The target is the Orf2 protein of an IS66 family element from Gammaproteobacteria, possibly a single domain of it. Its binding site combines an exposed strand edge with neighbouring helices and loops.

Target sequence: MLMPHAIWLAREPTDMRRGIDTLTRLADEYLPSPLPPGTAVVFCNKARSRIKVLQWDKHGVWLCTRRLHQGHFTWPRPGDTAWPLTAEQFAWLTKGVDWQQVEGLDLPGWET

The starting design is an 85-residue minibinder: DRNVRVDVEIISEDGNEEVIMTYIGPVPGYNPDFDLSEFPSPQYWLDLFINSDSENTYEVRIYVYDADTGEKLREKTFTFYQEPQ

The binder's second strand pairs with the backbone of target V61, L63 and T65, and its first helix lies alongside. All structures and binding effects here are computed rather than measured, so they may be mistaken. Each step edits the template, meaning the best design so far.

Problem: What is the expected binding outcome of M21→Y/P26→Q?

Solution: Probably diminished binding. In the template's pairing strand, M21 rests against target W62 and C64, and P26 against target H59. The variant cannot be placed reliably on the target, so its contacts are unknown and neither edit can be singled out.

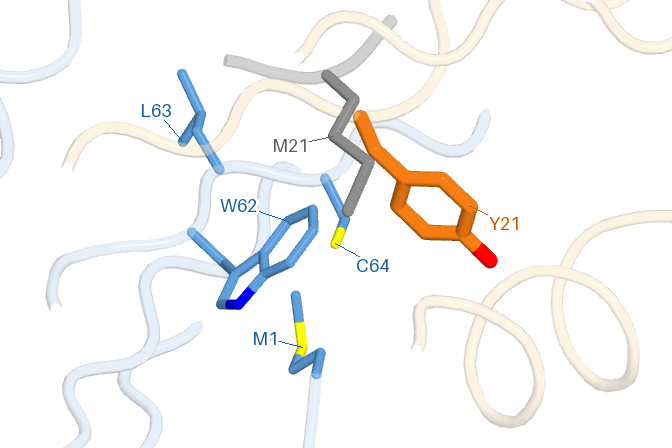
M21→Y near target M1, W62, L63 and C64, with the old side chain gray, the new one orange and target residues blue. Dashes in these pictures mark polar contacts in a single prediction; the text follows the consensus of the predictions, so the two can differ.

Problem: Could I20→E give the binder a tighter hold on the target?

Solution: Yes, a tighter hold is predicted. Either residue makes the same backbone hydrogen bond to target T65, but the binder shifts. Its Y44, L48 and F49 gain contact with target P4, A91 and I51, respectively, while losses include the salt bridge from binder E18 to target R50. A negative charge may suit this arginine-rich region. E20 joins the template.

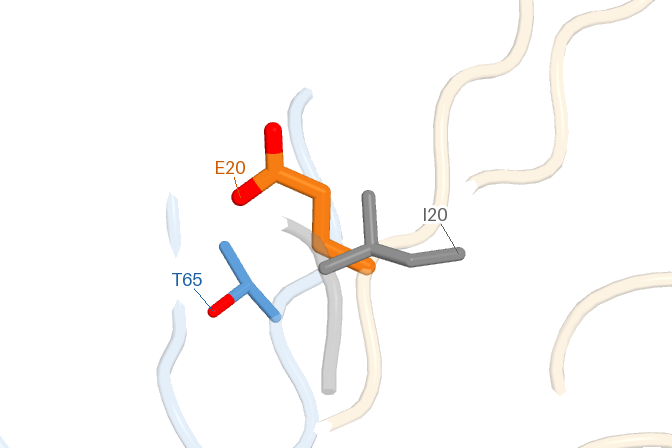
I20→E beside target T65.

Problem: Would P42→L likely compromise the binder's hold?

Solution: Unlikely; the predicted hold stays about the same. In the binder's helix, P42 leans on target W62, whereas leucine finds no lasting partner. Binder W45 also loses its contacts with target P4 and Q55, at no evident cost. The template keeps proline.

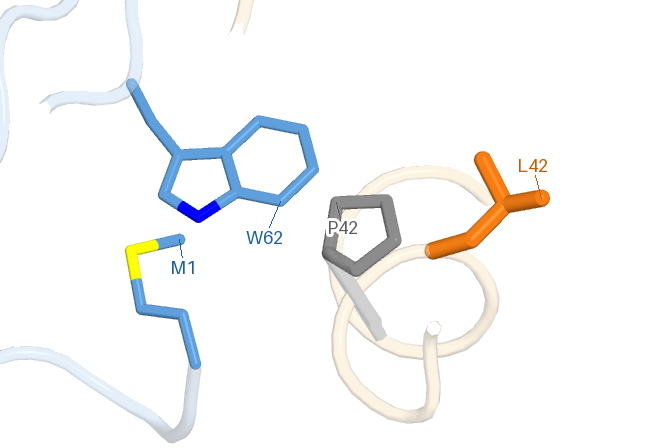
P42→L near target M1 and W62.

Problem: Should I expect D53→L to boost binding?

Solution: Yes, a boost is predicted. The aspartate, in a binder loop, has no stable contact, and leucine only grazes target R66. The benefit may be indirect, since binder G15 and S52 gain backbone hydrogen bonds to target R67 and R66, respectively. L53 is carried forward.

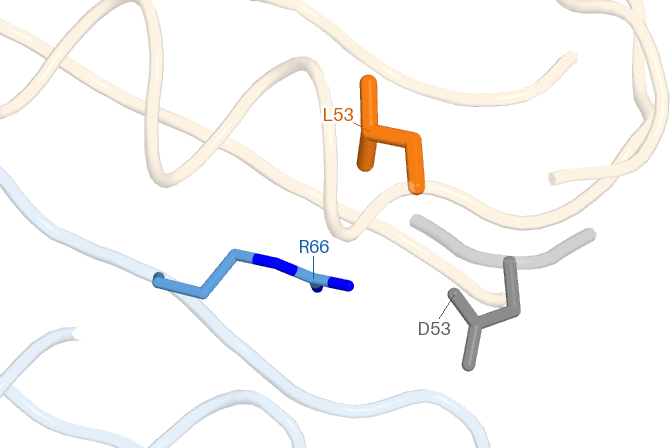
D53→L beside target R66, with the old binder laid onto the new pose.

Problem: What is the expected binding outcome of F49→Y?

Solution: Probably much diminished binding. F49 extends from the binder's helix to nestle among target I51, C64, T65 and R66, and tyrosine retains only C64 and R66. Its added hydroxyl may be hard to accommodate where a plain nonpolar ring fits.

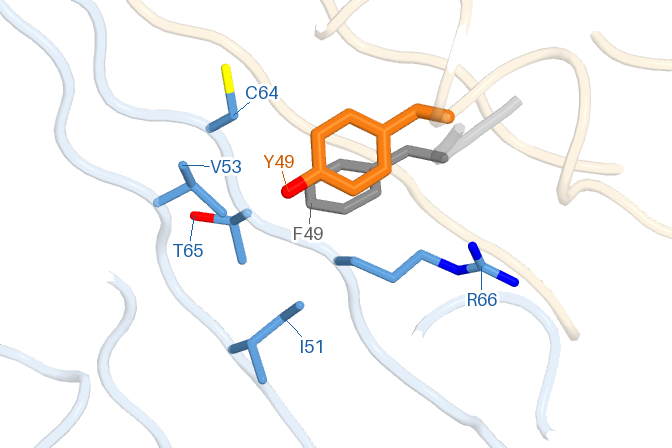
F49→Y among target I51, V53, C64, T65 and R66.

Problem: Could S41→G tighten the binder's hold?

Solution: No, the modelled hold stays similar. Serine and glycine both just brush target L2 and W62, suggesting that this loop side chain contributes little here. The template retains serine.

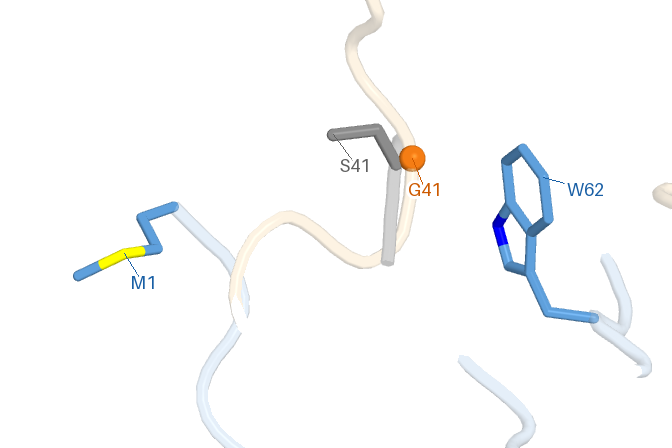
S41→G near target M1 and W62.

Problem: Would V19→N likely compromise the hold?

Solution: Yes, it is predicted to weaken. Valine lightly touches target T65 and R66, and asparagine adds a hydrogen bond to R66. However, binder G15 loses its bond to target R67, and binder Y44 parts from target A87. Valine favors strand geometry more than asparagine does, which may outweigh the new bond.

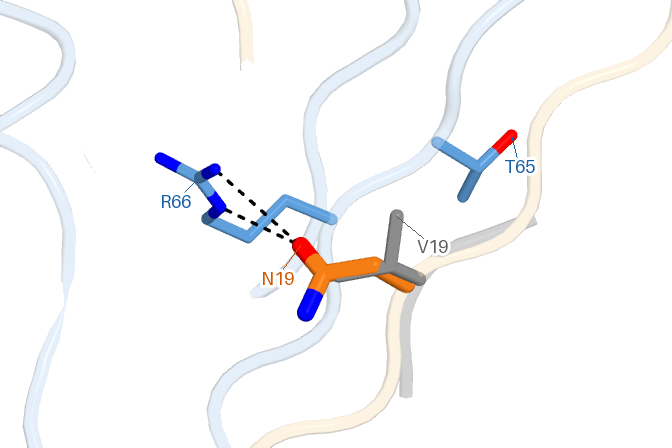
V19→N beside target T65 and R66.

Problem: Should I expect L53→P to strengthen binding?

Solution: No, expect a decline. The light touch on target R66 disappears, as do the backbone hydrogen bonds from binder G15 and S52 that arrived with leucine. Proline's ring restricts the backbone and may keep this loop from taking a helpful shape.

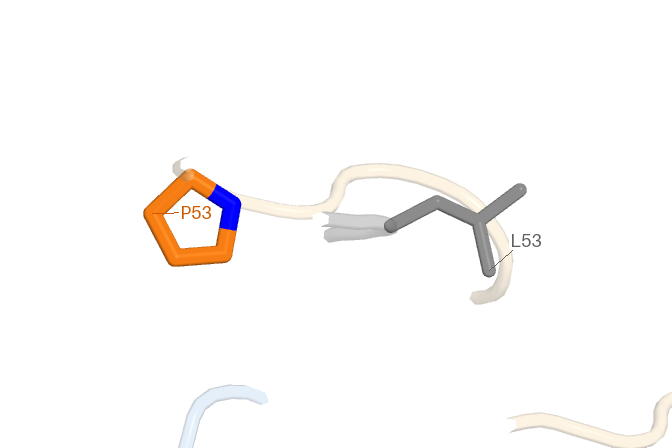
L53→P, with the old binder laid onto the new pose.

Problem: What is the expected effect of T22→L/L48→Q?

Solution: Binding is predicted to diminish. Binder position 22 keeps its backbone pairing with target L63 but loses contact with the target's I20. In the helix, L48 lies against target F90 and A91, while glutamine reaches only A91. Both edits give up nonpolar contact, so either could be responsible.

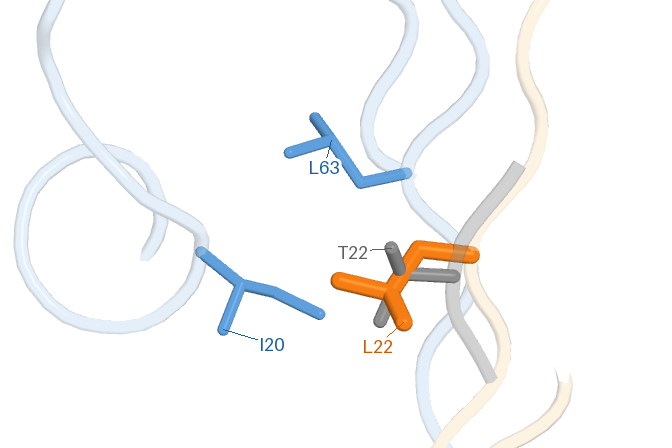
T22→L near target I20 and L63.

Problem: Could P42→N/F49→H give the binder a firmer grip?

Solution: No, the computed grip is far looser. Asparagine keeps proline's contact with target W62 but not C64. Histidine merely skims target C64 and R66, losing I51 and T65, and the binder shifts. A smaller, more polar ring plausibly suits this patch poorly, though the effects of the edits cannot be separated.

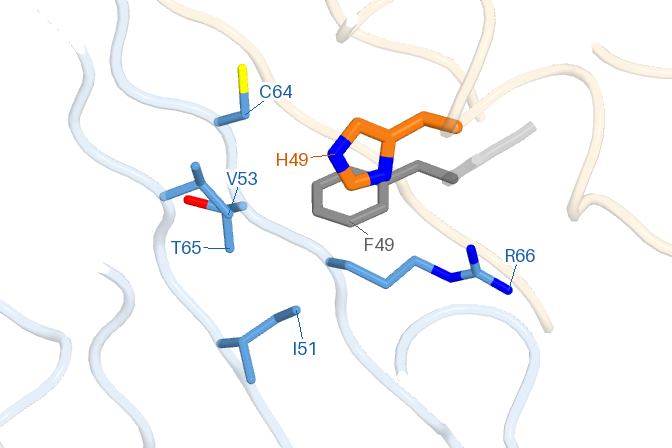
F49→H among target I51, V53, C64, T65 and R66.

Problem: Would W45→I likely undermine the hold?

Solution: Unlikely; the predicted hold is about the same. From the binder's helix, W45 contacts target P4, I7, A40, V53 and F90 and hydrogen-bonds to Q55. Isoleucine keeps P4, V53 and F90 and adds C64, while binder F49 gains target V53, F90 and T94. This repacking may compensate for the smaller side chain. The template keeps tryptophan.

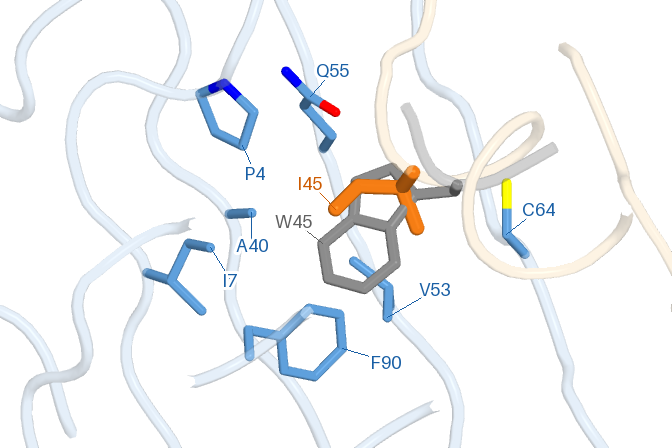
W45→I amid target P4, I7, A40, V53, Q55, C64 and F90.

Problem: Should I expect Y44→Q to boost binding?

Solution: No, expect a steep decline. This helix tyrosine covers target M3, P4, I7 and A87 and hydrogen-bonds to the backbone of A87. Glutamine meets only target L2. The broad ring seems to matter, and a new bond from binder S41 to target D57 does not make up for it.

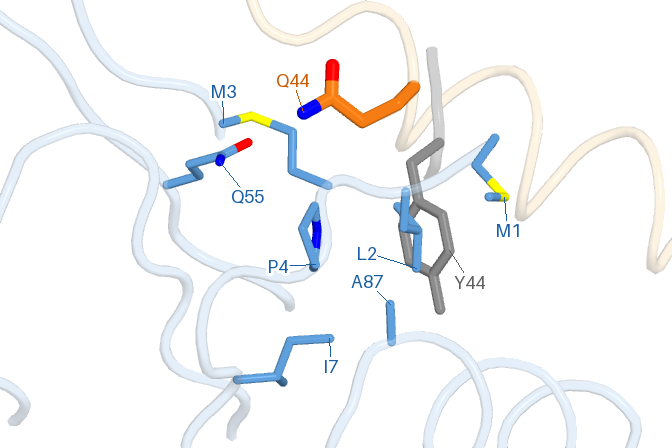
Y44→Q near target L2, M3, P4, I7 and A87.

Problem: What is the expected binding outcome of W45→D?

Solution: Probably greatly diminished binding. Aspartate gives up tryptophan's nonpolar contacts and scarcely reaches target Q55. The binder shifts, and its Y44 leaves target M3 and P4. Since isoleucine is tolerated, the likely difficulty is placing a charge in greasy surroundings, more than losing bulk.

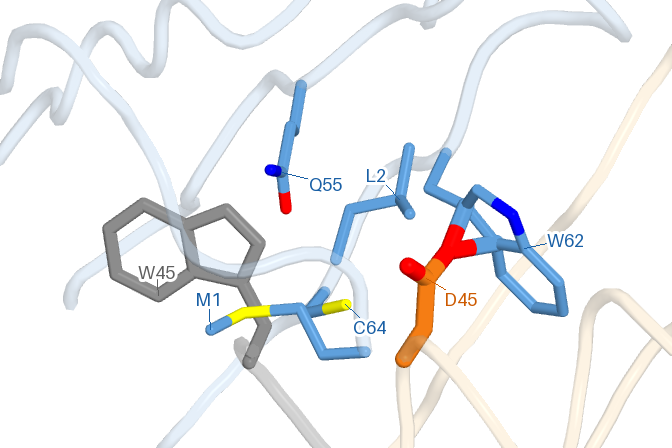
W45→D near target Q55, W62 and C64, with the old binder laid onto the new pose.

Problem: Could F49→Q give the binder a tighter hold?

Solution: No, a much looser hold is predicted. Glutamine stays against target C64 and hydrogen-bonds to R66, but loses I51 and T65. A polar bond is apparently a poor exchange for the fit of the phenyl ring.

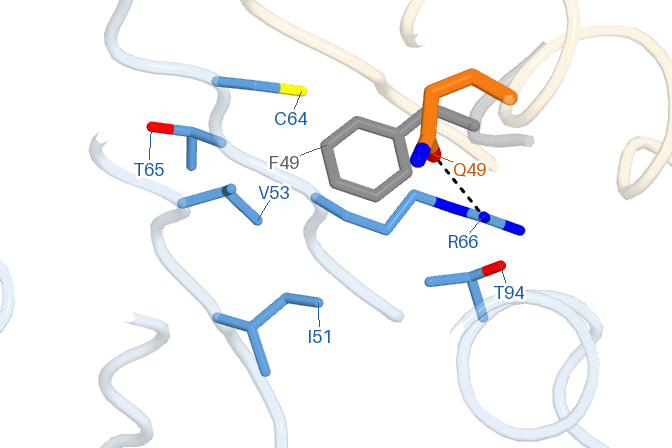
F49→Q among target I51, V53, C64, T65, R66 and T94.

Problem: Would E17→L/F49→T likely compromise the hold?

Solution: Yes, the prediction is far weaker binding. In the template, loop residue E17 forms a salt bridge with target R66 and touches H69. The edits remove both that charge and the ring lying against target I51 and C64. No dependable bound arrangement emerges, so contacts cannot show which loss matters more.

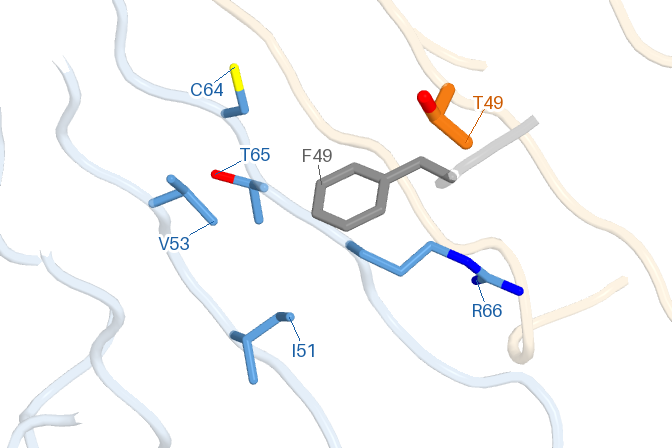
F49→T near target I51, C64 and R66, with the variant laid onto the earlier design's pose.

Problem: Should I expect E20→Q/F49→G to improve binding?

Solution: No, expect a decline. Glutamine preserves the backbone bond to target T65 but drops the charge, and glycine loses all of phenylalanine's contacts. The penalty is milder than for the other variants at binder position 49, which the contacts do not explain.

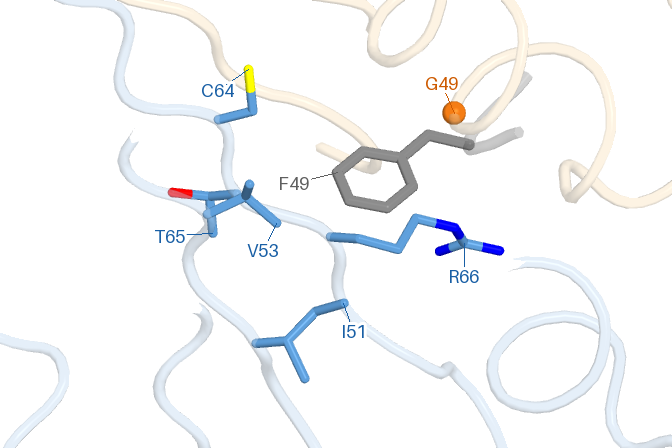
F49→G near target I51, V53, C64, T65 and R66.

Problem: What is the expected binding outcome of W45→V?

Solution: Probably unchanged binding. Valine lacks tryptophan's reach and its bond to target Q55, but sits against V53, C64 and F90, while binder F49 picks up target V53 and T94. As with isoleucine, a smaller nonpolar residue seems sufficient. The template again keeps tryptophan.

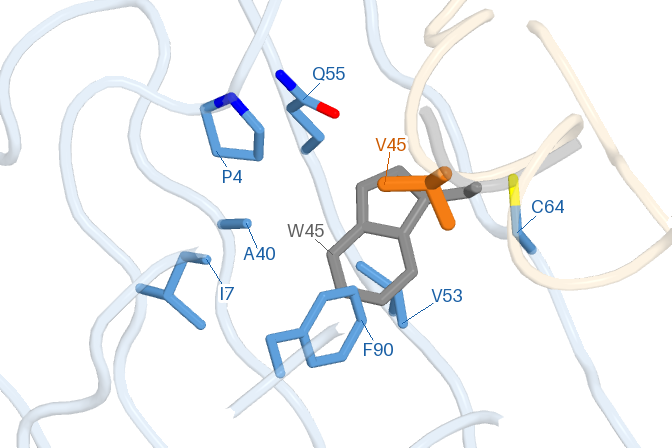
W45→V amid target P4, I7, A40, V53, Q55, C64 and F90.

Problem: Could F39→I/P42→L tighten the hold on the target?

Solution: Yes, the modelled hold is tighter. I39 touches target W62 more lightly than phenylalanine does, and L42 keeps W62 but loses C64. Meanwhile, binder W45 settles against target Q55 and W62, and binder E18 moves its salt bridge from target R67 to R66, replacing that of binder E17. Repacking around W62 may explain the gain. P42→L alone makes little difference on an earlier template, but F39→I is never tested alone, so the credit stays with the pair. Both edits are kept.

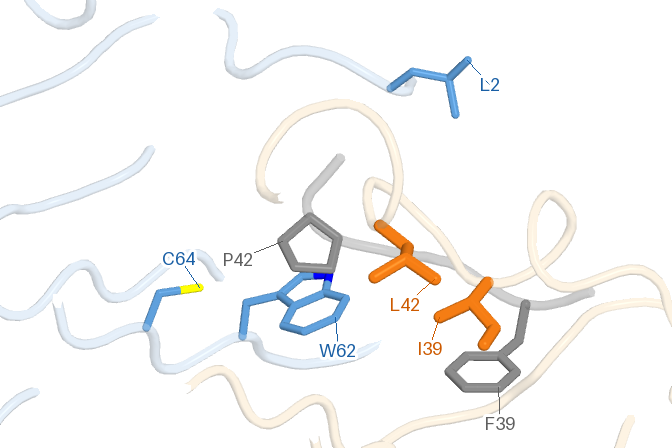
F39→I/P42→L near target L2, W62 and C64.

The best design overall carries I20→E/F39→I/P42→L/D53→L. It is predicted to bind far better than the starting design, and its interface is modelled with confidence.

Final sequence: DRNVRVDVEIISEDGNEEVEMTYIGPVPGYNPDFDLSEIPSLQYWLDLFINSLSENTYEVRIYVYDADTGEKLREKTFTFYQEPQ

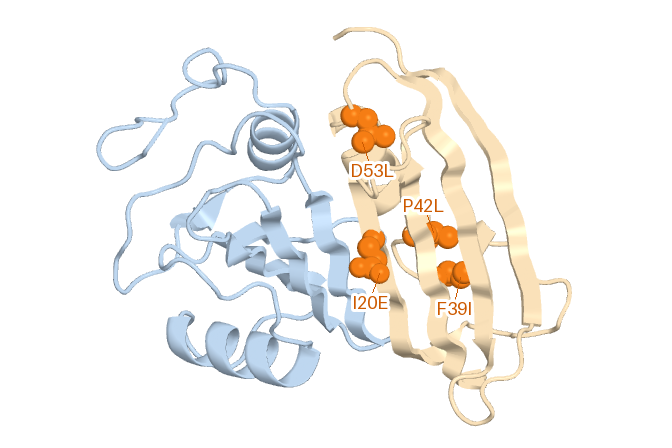
The whole final complex, with the target pale blue, the binder pale orange and side chains that differ from the start as orange spheres.

The predictions favor a binder that pairs a strand with the target's exposed edge, through backbone bonds from binder positions 18, 20, 22 and 24 to target R67, T65, L63 and V61. Glutamate suits binder positions 18 and 20, which end up forming salt bridges with target R66 and R67. Between them, valine fares better than asparagine. Nearby, the favored choices are leucine over aspartate or proline at binder position 53, and the binder's I39 and L42 together beside target W62.

On the binder's helix, the predictions favor a largely nonpolar face. That means tyrosine at 44 against target M3 and P4, a hydrophobic residue at 45 (tryptophan, isoleucine or valine), and phenylalanine at 49 against target C64 and R66. Leucine at 48 also looks worth keeping, though it is only changed as part of a pair. They argue against aspartate at 45, an added hydroxyl at 49, and trading the rings at 44 or 49 for polar side chains, even when a new hydrogen bond results.